# Editing a minibinder against a DUF218 domain-containing protein

The target is a bacterial DUF218 domain-containing protein.

Target sequence: MLDEKPEPSDAVVVLYTGVEYYPRLMEAASLYVKGSVGKAVINGNRKNDALRWIETQGFKRCCPWYEDKFRILGVLGVPREDIVHIGAEDAYDTVSEAQIVGDALIRKGYRTIILTTSKFHTRRAAFIWKNMYKDRLSVQIVPARTDPYDPAGWWKHGRQIRWVLAEYGAWVYYWWKHMLGSS

Starting minibinder sequence: NDDDDDEAEKLFKELNKHLDEFEELIETSNDPKAMRRVMMKFFKALMELMKIIANDDDDDDDDDPEVKEDLQKEANQFQKFFEKFKKKIKAQ

The two are predicted to dock like this:
């Protein structure tokens, strides 16, 4: 788990992959209310294949799928004009999320960002984003403090075991992709 | 059982050490042979950790059969990925 002491930054970016998304919204709002960032950035959860098929059958949503994220941040003290939505429905992992969202942030003129995510994911998320963007985007990371992951006892909780094993599996997959892409 | 907890903690520390080694290799030499060796060590330690966790009934706060089934699915997915990886290394 990484817990950096971030400098004030242009935005906090809520990473969407995995579970326990609400603690990440709470952390983003806390950073905004404290004055550590000027914007809160949310992105789209990957729209699942079943919903995509249902929409091809004529289903129309009554509101944007991300509307609850705006409303939650609003209740927690982030005014709607300071919430930035970046469409990332095609993001399916941390690498694709970093590519879509980070490129959009650069195009929007952001230079410094703070990522927030689940405690067990901070190391891999930071490595992927910092390696991808290097000097083009200043990336710092904080864990969502209310995330239920216990770094001292996760192996005693079946649900947390699943989170850690999935995270290590994702590291193996990242290494494999890196090795295939290098000369 | 306390012996299983100690072994799981040692394997967890070993896994994190291999992550450190991999991150260092990417940032320095990017040597594919060295990275393959570290990945094989990491995968071996991960499979051993999964065996210990799957057999430890006392440490599961969530005694849900769904959790055990999901761990087995994850182990099967890793095994399939590992076999594909070995074939691709062998073909290179």
């Amino acid at each position: 788990m990484l817990d950096e002491k971030p400098e004030p930054s242009d935005a906090v970016v809520v990473l969407y992959t995995g579970v326990e998304y609400y603690p990440r919204l709470m952390e983003a709002a806390s950073l905004y209310v404290k004055g550590s960032v000027g914007k809160a950035v949310i992105n789209g959860n990957r729209k699942n294949d079943a919903l995509r098929w249902i929409e091809t059958q004529g289903f129309k949503r009554c509101c944007p799928w991300y509307e609850d994220k705006f409303r939650i941040l609003g209740v927690l003290g982030v005014p709607r004009e300071d919430i930035v939505h970046i469409g990332a429905e095609d993001a399916y992992d941390t690498v694709s999320e970093a590519q879509i969202v980070g490129d959009a942030l650069i195009r929007k003129g952001y230079r410094t960002i703070i990522l927030t995510t689940s405690k067990f994911h901070t190391r891999r998320a930071a490595f992927i984003w910092k390696n991808m963007y290097k000097d083009r985007l200043s990336v710092q990371i904080v864990p969502a403090r209310t995330d239920p992951y216990d770094p001292a006892g996760w192996w005693k909780h079946g649900r947390q075991i699943r989170w850690v094993l999935a995270e290590y599996g994702a590291w193996v997959y990242y290494w494999w992709k890196h090795m295939l892409g290098s000369s | 059982n306390d012996d299983d907890d100690d072994e799981a903690e040692k394997l967890f520390k070993e896994l994190n050490k291999h992550l450190d080694e991999f991150e260092e290799l990417i940032e320095t030499s990017n040597d594919p042979k060295a990275m393959r060796r570290v990945m094989m060590k990491f995968f071996k330690a991960l499979m051993e950790l999964m065996k210990i966790i799957a057999n430890d009934d006392d440490d599961d706060d969530d005694d849900d059969p769904e959790v055990k089934e999901d761990l087995q699915k994850e182990a099967n997915q890793f095994q399939k990925f590992f076999e594909k990886f070995k074939k691709k290394i062998k073909a290179q």

Every structure and every verdict on binding here comes from a computed prediction, not a measurement.

1. The first mutant is F42E/K88R. F42, in the binder's second helix, rests against the target's Y168, V172 and W175, and K88, in the third, lies on target W176. Predicted binding is about the same, so the starting design stays. E42 only grazes target Y168 and V172, R88 moves to target L180, and the binder's E74 gains a salt bridge to target R162. That bridge may offset the lost aromatic packing.

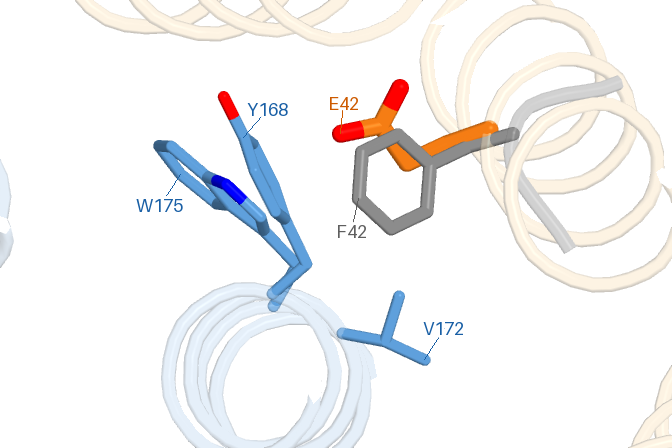
F42E beside target Y168, V172 and W175, with the old side chain in gray, the new one in orange and the target's residues in blue. Each close-up shows one of several predicted models, with close polar atoms joined by dashes; the description keeps to bonds found in a majority of the models.

2. E74D/F85L shortens two side chains in the third helix. E74 brushes the target's L165 and A166, while F85 leans on target W176. The pair is predicted to be harmless but no help, and is set aside. D74 sits against target A166, and L85 makes no lasting contact, suggesting that the ring at 85 contributes little in the starting design.

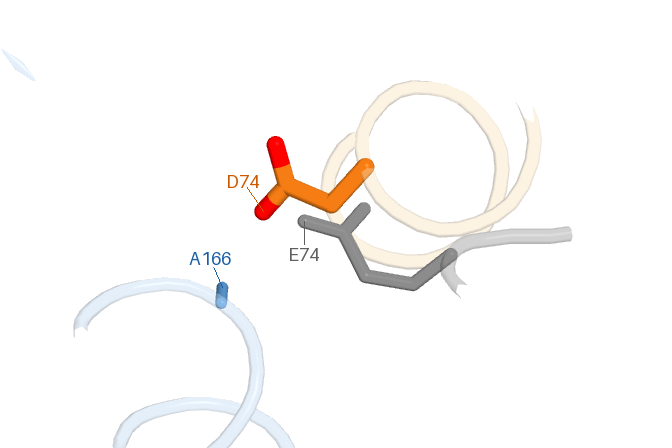
E74D near target A166, with the old binder laid onto the new pose.

3. Next comes L15I/L19W/D61E. In the first helix, L15 touches the target's Y168 and L19 nestles among target R123, Y168 and W171; D61, in a loop, has no regular partner. Computed binding goes down, and the edits are dropped. The mutant cannot be placed reliably on the target, so its contacts are unknown. Tryptophan may be too bulky for the space at 19, but the other edits could also be responsible.

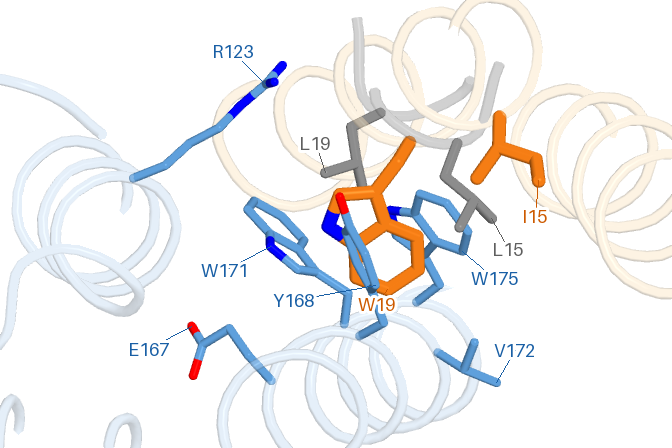
L19W and L15I near target R123, Y168, W171 and W175, with the mutant laid onto the earlier design's pose.

4. In F12H/E23I/F81M, the first two edits fall in the first helix and the other in the third. F12 lies against the target's W154 and Y168. E23 forms a salt bridge with target R123 and touches F127 and W171, and F81 meets target Y173 and W176. Predicted binding is much stronger, making this the best design so far. H12 keeps both aromatic neighbors and now hydrogen-bonds to them. I23 gives up the bridge but stays on target F127 and W171, while M81 just reaches target V172. The binder's F22 also gains target F127 and M179. A polar ring at 12 and a nonpolar side chain among the aromatics at 23 are both plausible causes, but neither is tested alone.

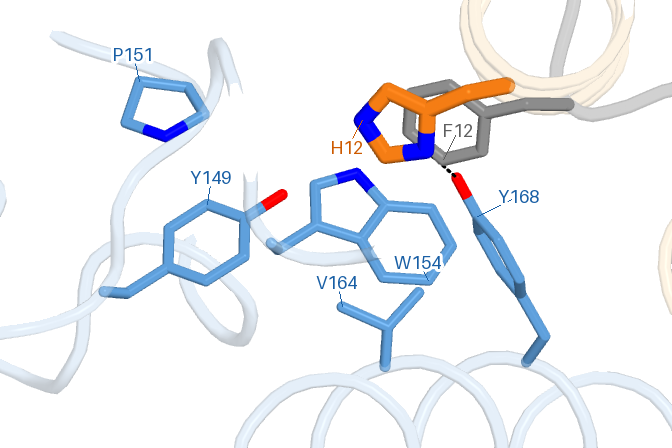
F12H among target Y149, P151, W154, V164 and Y168.

5. N16I/D59L/K88M replaces polar residues with nonpolar ones. N16, in the first helix, touches the target's R123 and hydrogen-bonds to Y168. The loop residue D59 skims target I161, and K88 lies along target W176 and L180, bonding to the W176 backbone. The mutant is predicted to weaken binding and is not kept. I16 still touches both partners, L59 meets target K156 and I161, and M88 shifts to target M179. Neither I16 nor M88 has a side chain that can replace the lost hydrogen bonds, and the binder's L19 slips off target R123, Y168 and W175. Either loss could account for the decline.

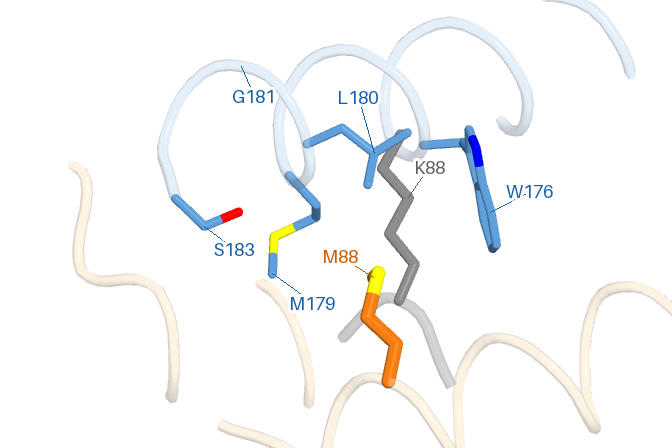
K88M near target W176, M179, L180 and G181.

6. I26Y/L46F introduces aromatic rings. I26, in the first helix, touches the target's F127, and L46, in the second, touches target Y168. Predicted affinity is higher, and this becomes the best design so far. Y26 spans target F127, N131 and M179 and hydrogen-bonds to N131. F46 covers target L165, Y168 and G169, where glycine's lack of a side chain leaves room on the helix surface. Both rings probably fill space that the smaller residues left open, though their shares cannot be separated.

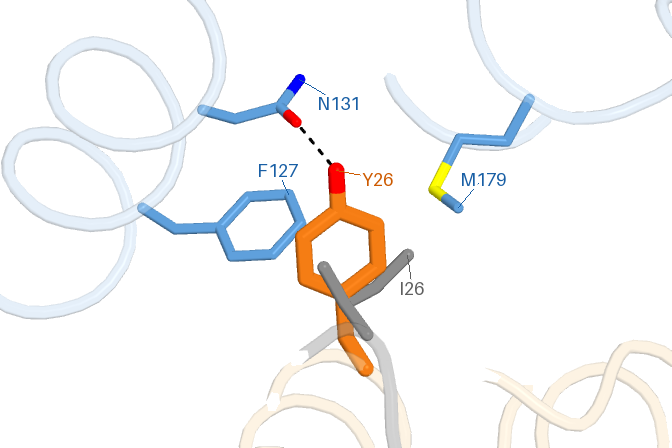
I26Y with target F127, N131 and M179.

7. H12F/I53L restores the original residue at 12 and alters the second helix. H12 now hydrogen-bonds to the target's Y149 and Y168 and rests on W154 and Y168, while I53 contacts target W154, W155, I161 and L165. Computed binding holds level, so the best design so far stands. F12 keeps the packing without the hydrogen bonds, and L53 loses only target W155. Unless the edits cancel, those bonds are dispensable here, which cautions against crediting histidine for the gain in mutant 4.

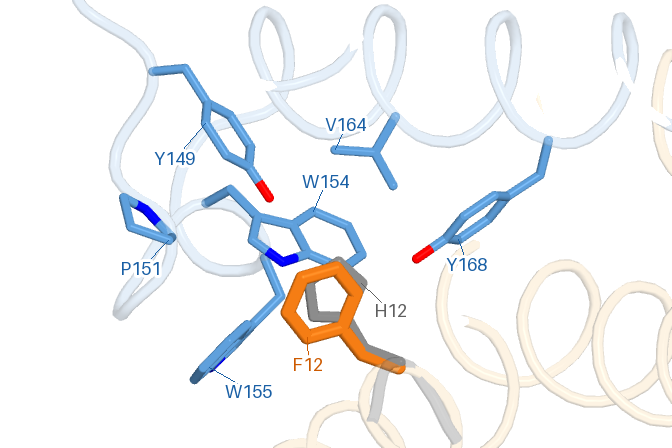
H12F among target Y149, W154, W155 and Y168.

8. The next mutant is M39L/K88F. M39, in the second helix, reaches the target's W175, M179 and L180, and K88 has its hold on target W176 and L180. Predicted binding is much weaker, and both edits are discarded. L39 touches target W175 and W176 but misses M179 and L180. F88 keeps its neighbors but loses the backbone hydrogen bond. Farther off, the binder's N16 leaves target R123, L19 leaves target Y168 and F22 leaves target F127, so the damage seems to spread to the first helix.

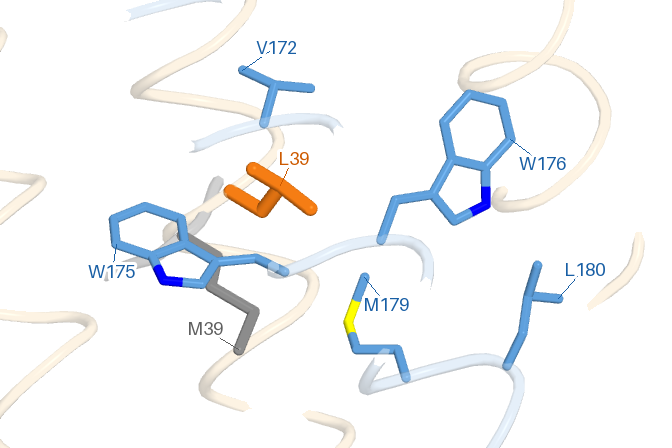
M39L near target W175, W176, M179 and L180.

9. Y26A/M39F shrinks one side chain and enlarges another. Y26 bridges the target's F127, N131 and M179, and M39 lies on target W175, M179 and L180. Predicted affinity is lower, so the mutant is left behind. A26 retains only target F127, and F39 trades target M179 for V172. The first helix sheds the same contacts as in mutant 8. Losing the tyrosine's reach and hydrogen bond is a likely cost, and a rigid ring may be a poor substitute for flexible methionine.

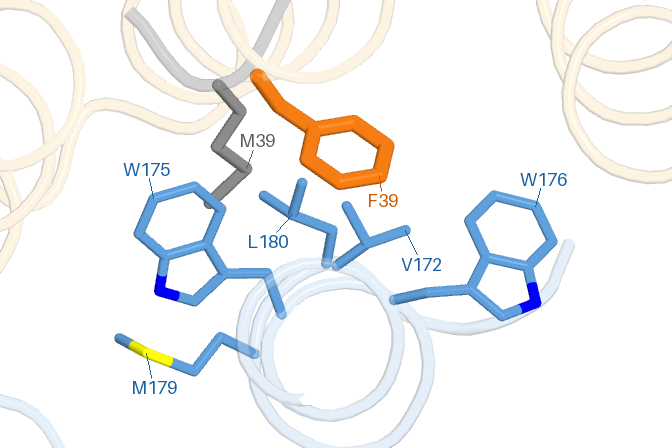
M39F near target V172, W175, M179 and L180.

10. R36Q/D70A removes two charges. R36, in the second helix, touches the target's L180, and D70, in the third, forms a salt bridge with target R162. Predicted binding hardly moves, and neither edit is adopted. Q36 still reaches target L180, while A70 has no stable contact. The salt bridge appears to add little, as is common for charge pairs that must compete with water.

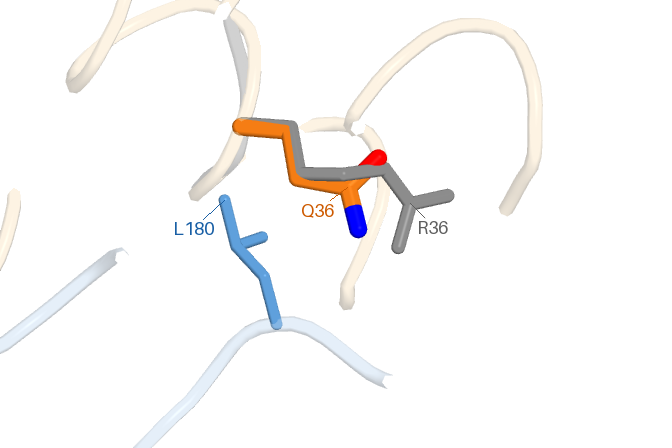
R36Q beside target L180.

11. L15I/M39L/V67W edits each helix. L15 rests on the target's Y168, M39 on target W175, M179 and L180, and V67 lightly meets target G158 and R162. Computed binding goes down sharply, and the mutant is rejected. I15 keeps target Y168 and W67 settles on target G158 and I161, but L39 holds only target W175. The binder's N16 and L19 again lose target R123 and Y168, respectively. Leucine's shorter reach at 39 is a suspect, as is isoleucine at 15, whose branching near the backbone suits a helix less well.

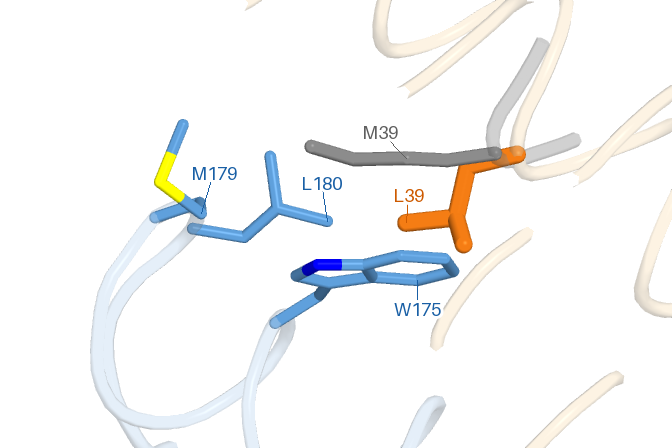
M39L with target W175, M179 and L180.

12. In D5S/E66D, D5, early in the first helix, touches and hydrogen-bonds to the target's W155 and forms a salt bridge with K156. E66, in the third helix, has no consistent partner. The edits are predicted to be harmless, without any gain, and are not carried forward. S5 keeps the hydrogen bond but loses the bridge, and D66 remains unengaged. This charge pair also seems expendable.

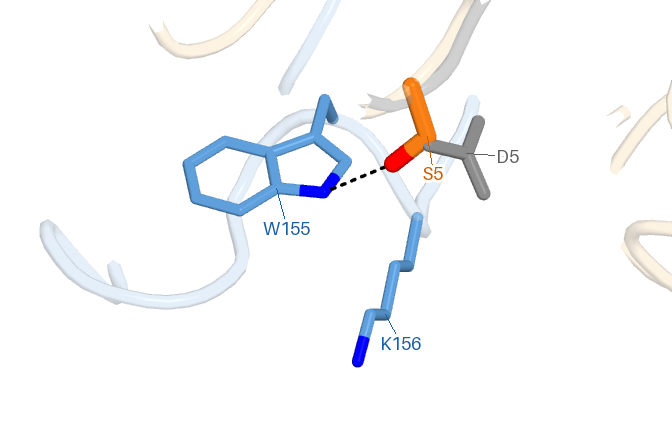
D5S next to target W155 and K156.

13. M39L/D61S again replaces the methionine lying on the target's W175, M179 and L180, along with a loop aspartate that grazes target K156. Predicted binding is weaker, so the best design so far is unchanged. L39 keeps only target W175, S61 makes no lasting contact, and the binder's N16 and L19 lose the same partners as in mutant 11. Since D61 was scarcely involved, this is the clearest hint that 39 needs methionine's length, although M39L is never tested alone.

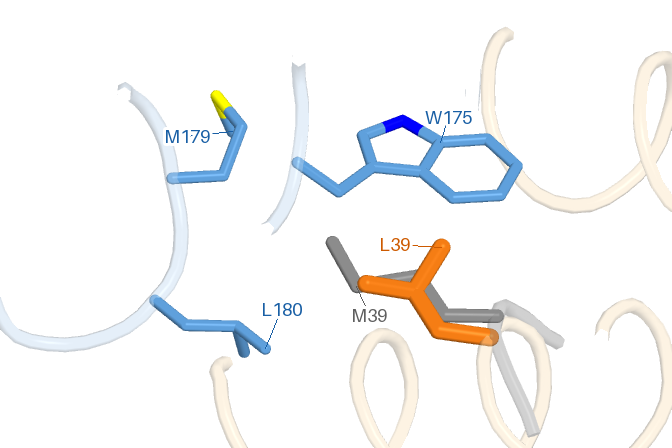
M39L alongside target W175, M179 and L180.

14. A8E/I53V changes A8, which sits in the first helix against the target's W155, and I53, which touches target W154, W155, I161 and L165. Predicted affinity is essentially unchanged, and the edits are passed over. E8 stays on target W155, while V53 loses both tryptophans but keeps target I161 and L165. Together with mutant 7, this suggests that 53 accepts several aliphatic shapes.

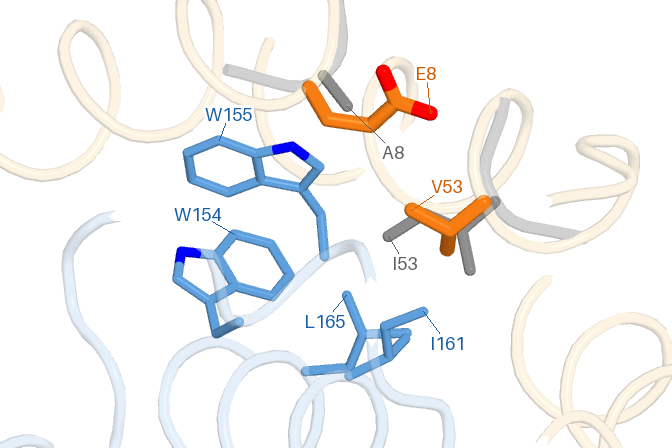
I53V and A8E near target W154, W155, I161 and L165.

15. L19F/M50L swaps nonpolar side chains. L19 fits among the target's R123, Y168, W171 and W175, and M50, in the second helix, touches target L165. The combination is predicted to be harmful and is dropped. L50 keeps its contact, but F19 loses target Y168 and W175, and the binder's N16 loses both target R123 and its hydrogen bond to Y168. A ring at 19 may push the first helix out of place, which would also fit mutant 3.

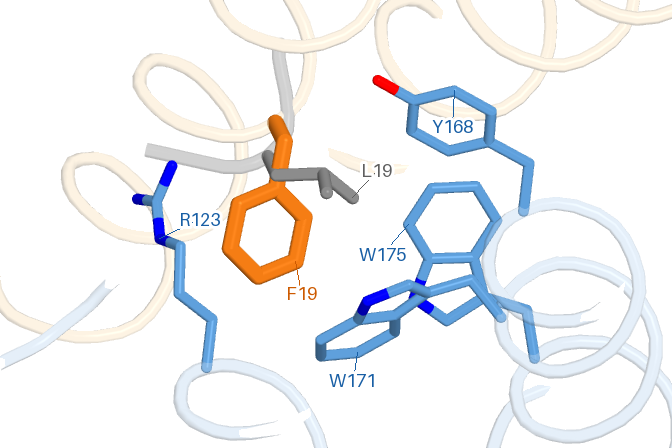
L19F among target R123, Y168, W171 and W175.

16. A8T/D57L alters A8, on the target's W155, and D57, a loop residue with no regular target contact. Computed binding goes up, and the mutant becomes the best design so far. T8 stays on target W155, and L57 only brushes target I161. In the third helix, V67, L71 and F78 gain contacts with target G158, L165 and V172, respectively. That helix may sit more snugly, but the edited residues' own contacts do not explain the gain.

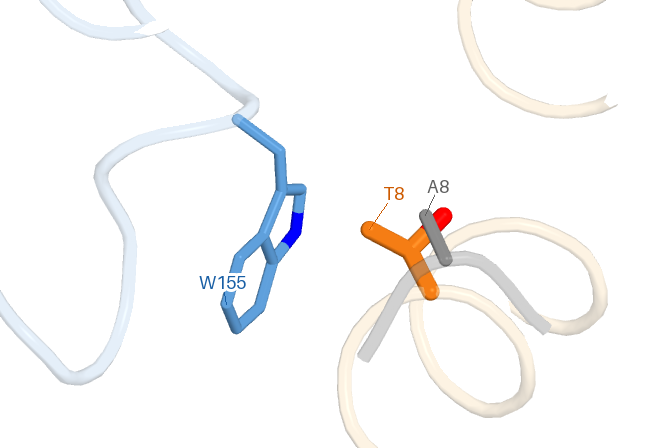
A8T against target W155.

The best design overall is mutant 16, which carries A8T/F12H/E23I/I26Y/L46F/D57L/F81M. Its predicted binding is much stronger than the starting design's, and its interface is modelled with confidence.

Final sequence: NDDDDDETEKLHKELNKHLDEFIELYETSNDPKAMRRVMMKFFKAFMELMKIIANDLDDDDDDDPEVKEDLQKEANQFQKMFEKFKKKIKAQ

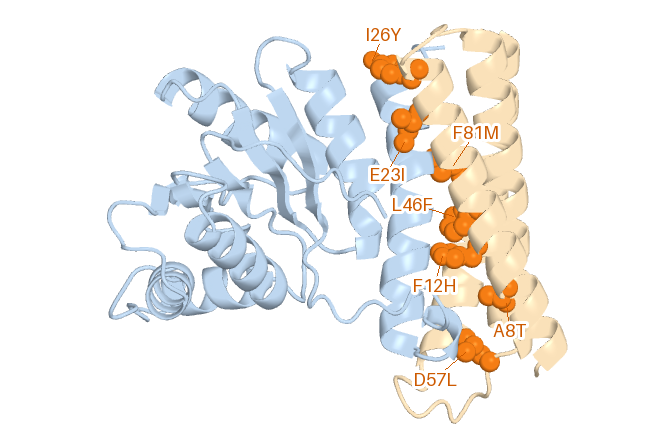
The whole final complex, with the target in pale blue, the binder in pale orange and the side chains that differ from the start as orange spheres.

For this target, the predictions favor broad, well-fitted nonpolar cover of the helix bearing L165, Y168, W171, V172, W175 and M179. On the binder, they favor leucine at 19, among target R123, Y168, W171 and W175, and methionine at 39, reaching toward target M179. They also favor tyrosine at 26, bonded to target N131, together with phenylalanine at 46, over target G169. Isoleucine at 23 belongs to the largest predicted gain, and threonine at 8 and leucine at 57 to a smaller one. N16 and K88, which pair packing with hydrogen bonds, look worth keeping. Each of these preferences rests on edits made in combination.

The predictions are more relaxed about binder position 12, where histidine or phenylalanine serves, about the aliphatic residue at 53, and about the salt bridges from 5 and 70. They disfavor mutants with large rings at 19, leucine or phenylalanine at 39, isoleucine at 15, or nonpolar replacements at 16 and 88. Above all, they disfavor changes that pull binder position 19 away from target Y168, a loss shared by every mutant with weaker predicted binding whose pose could be modelled.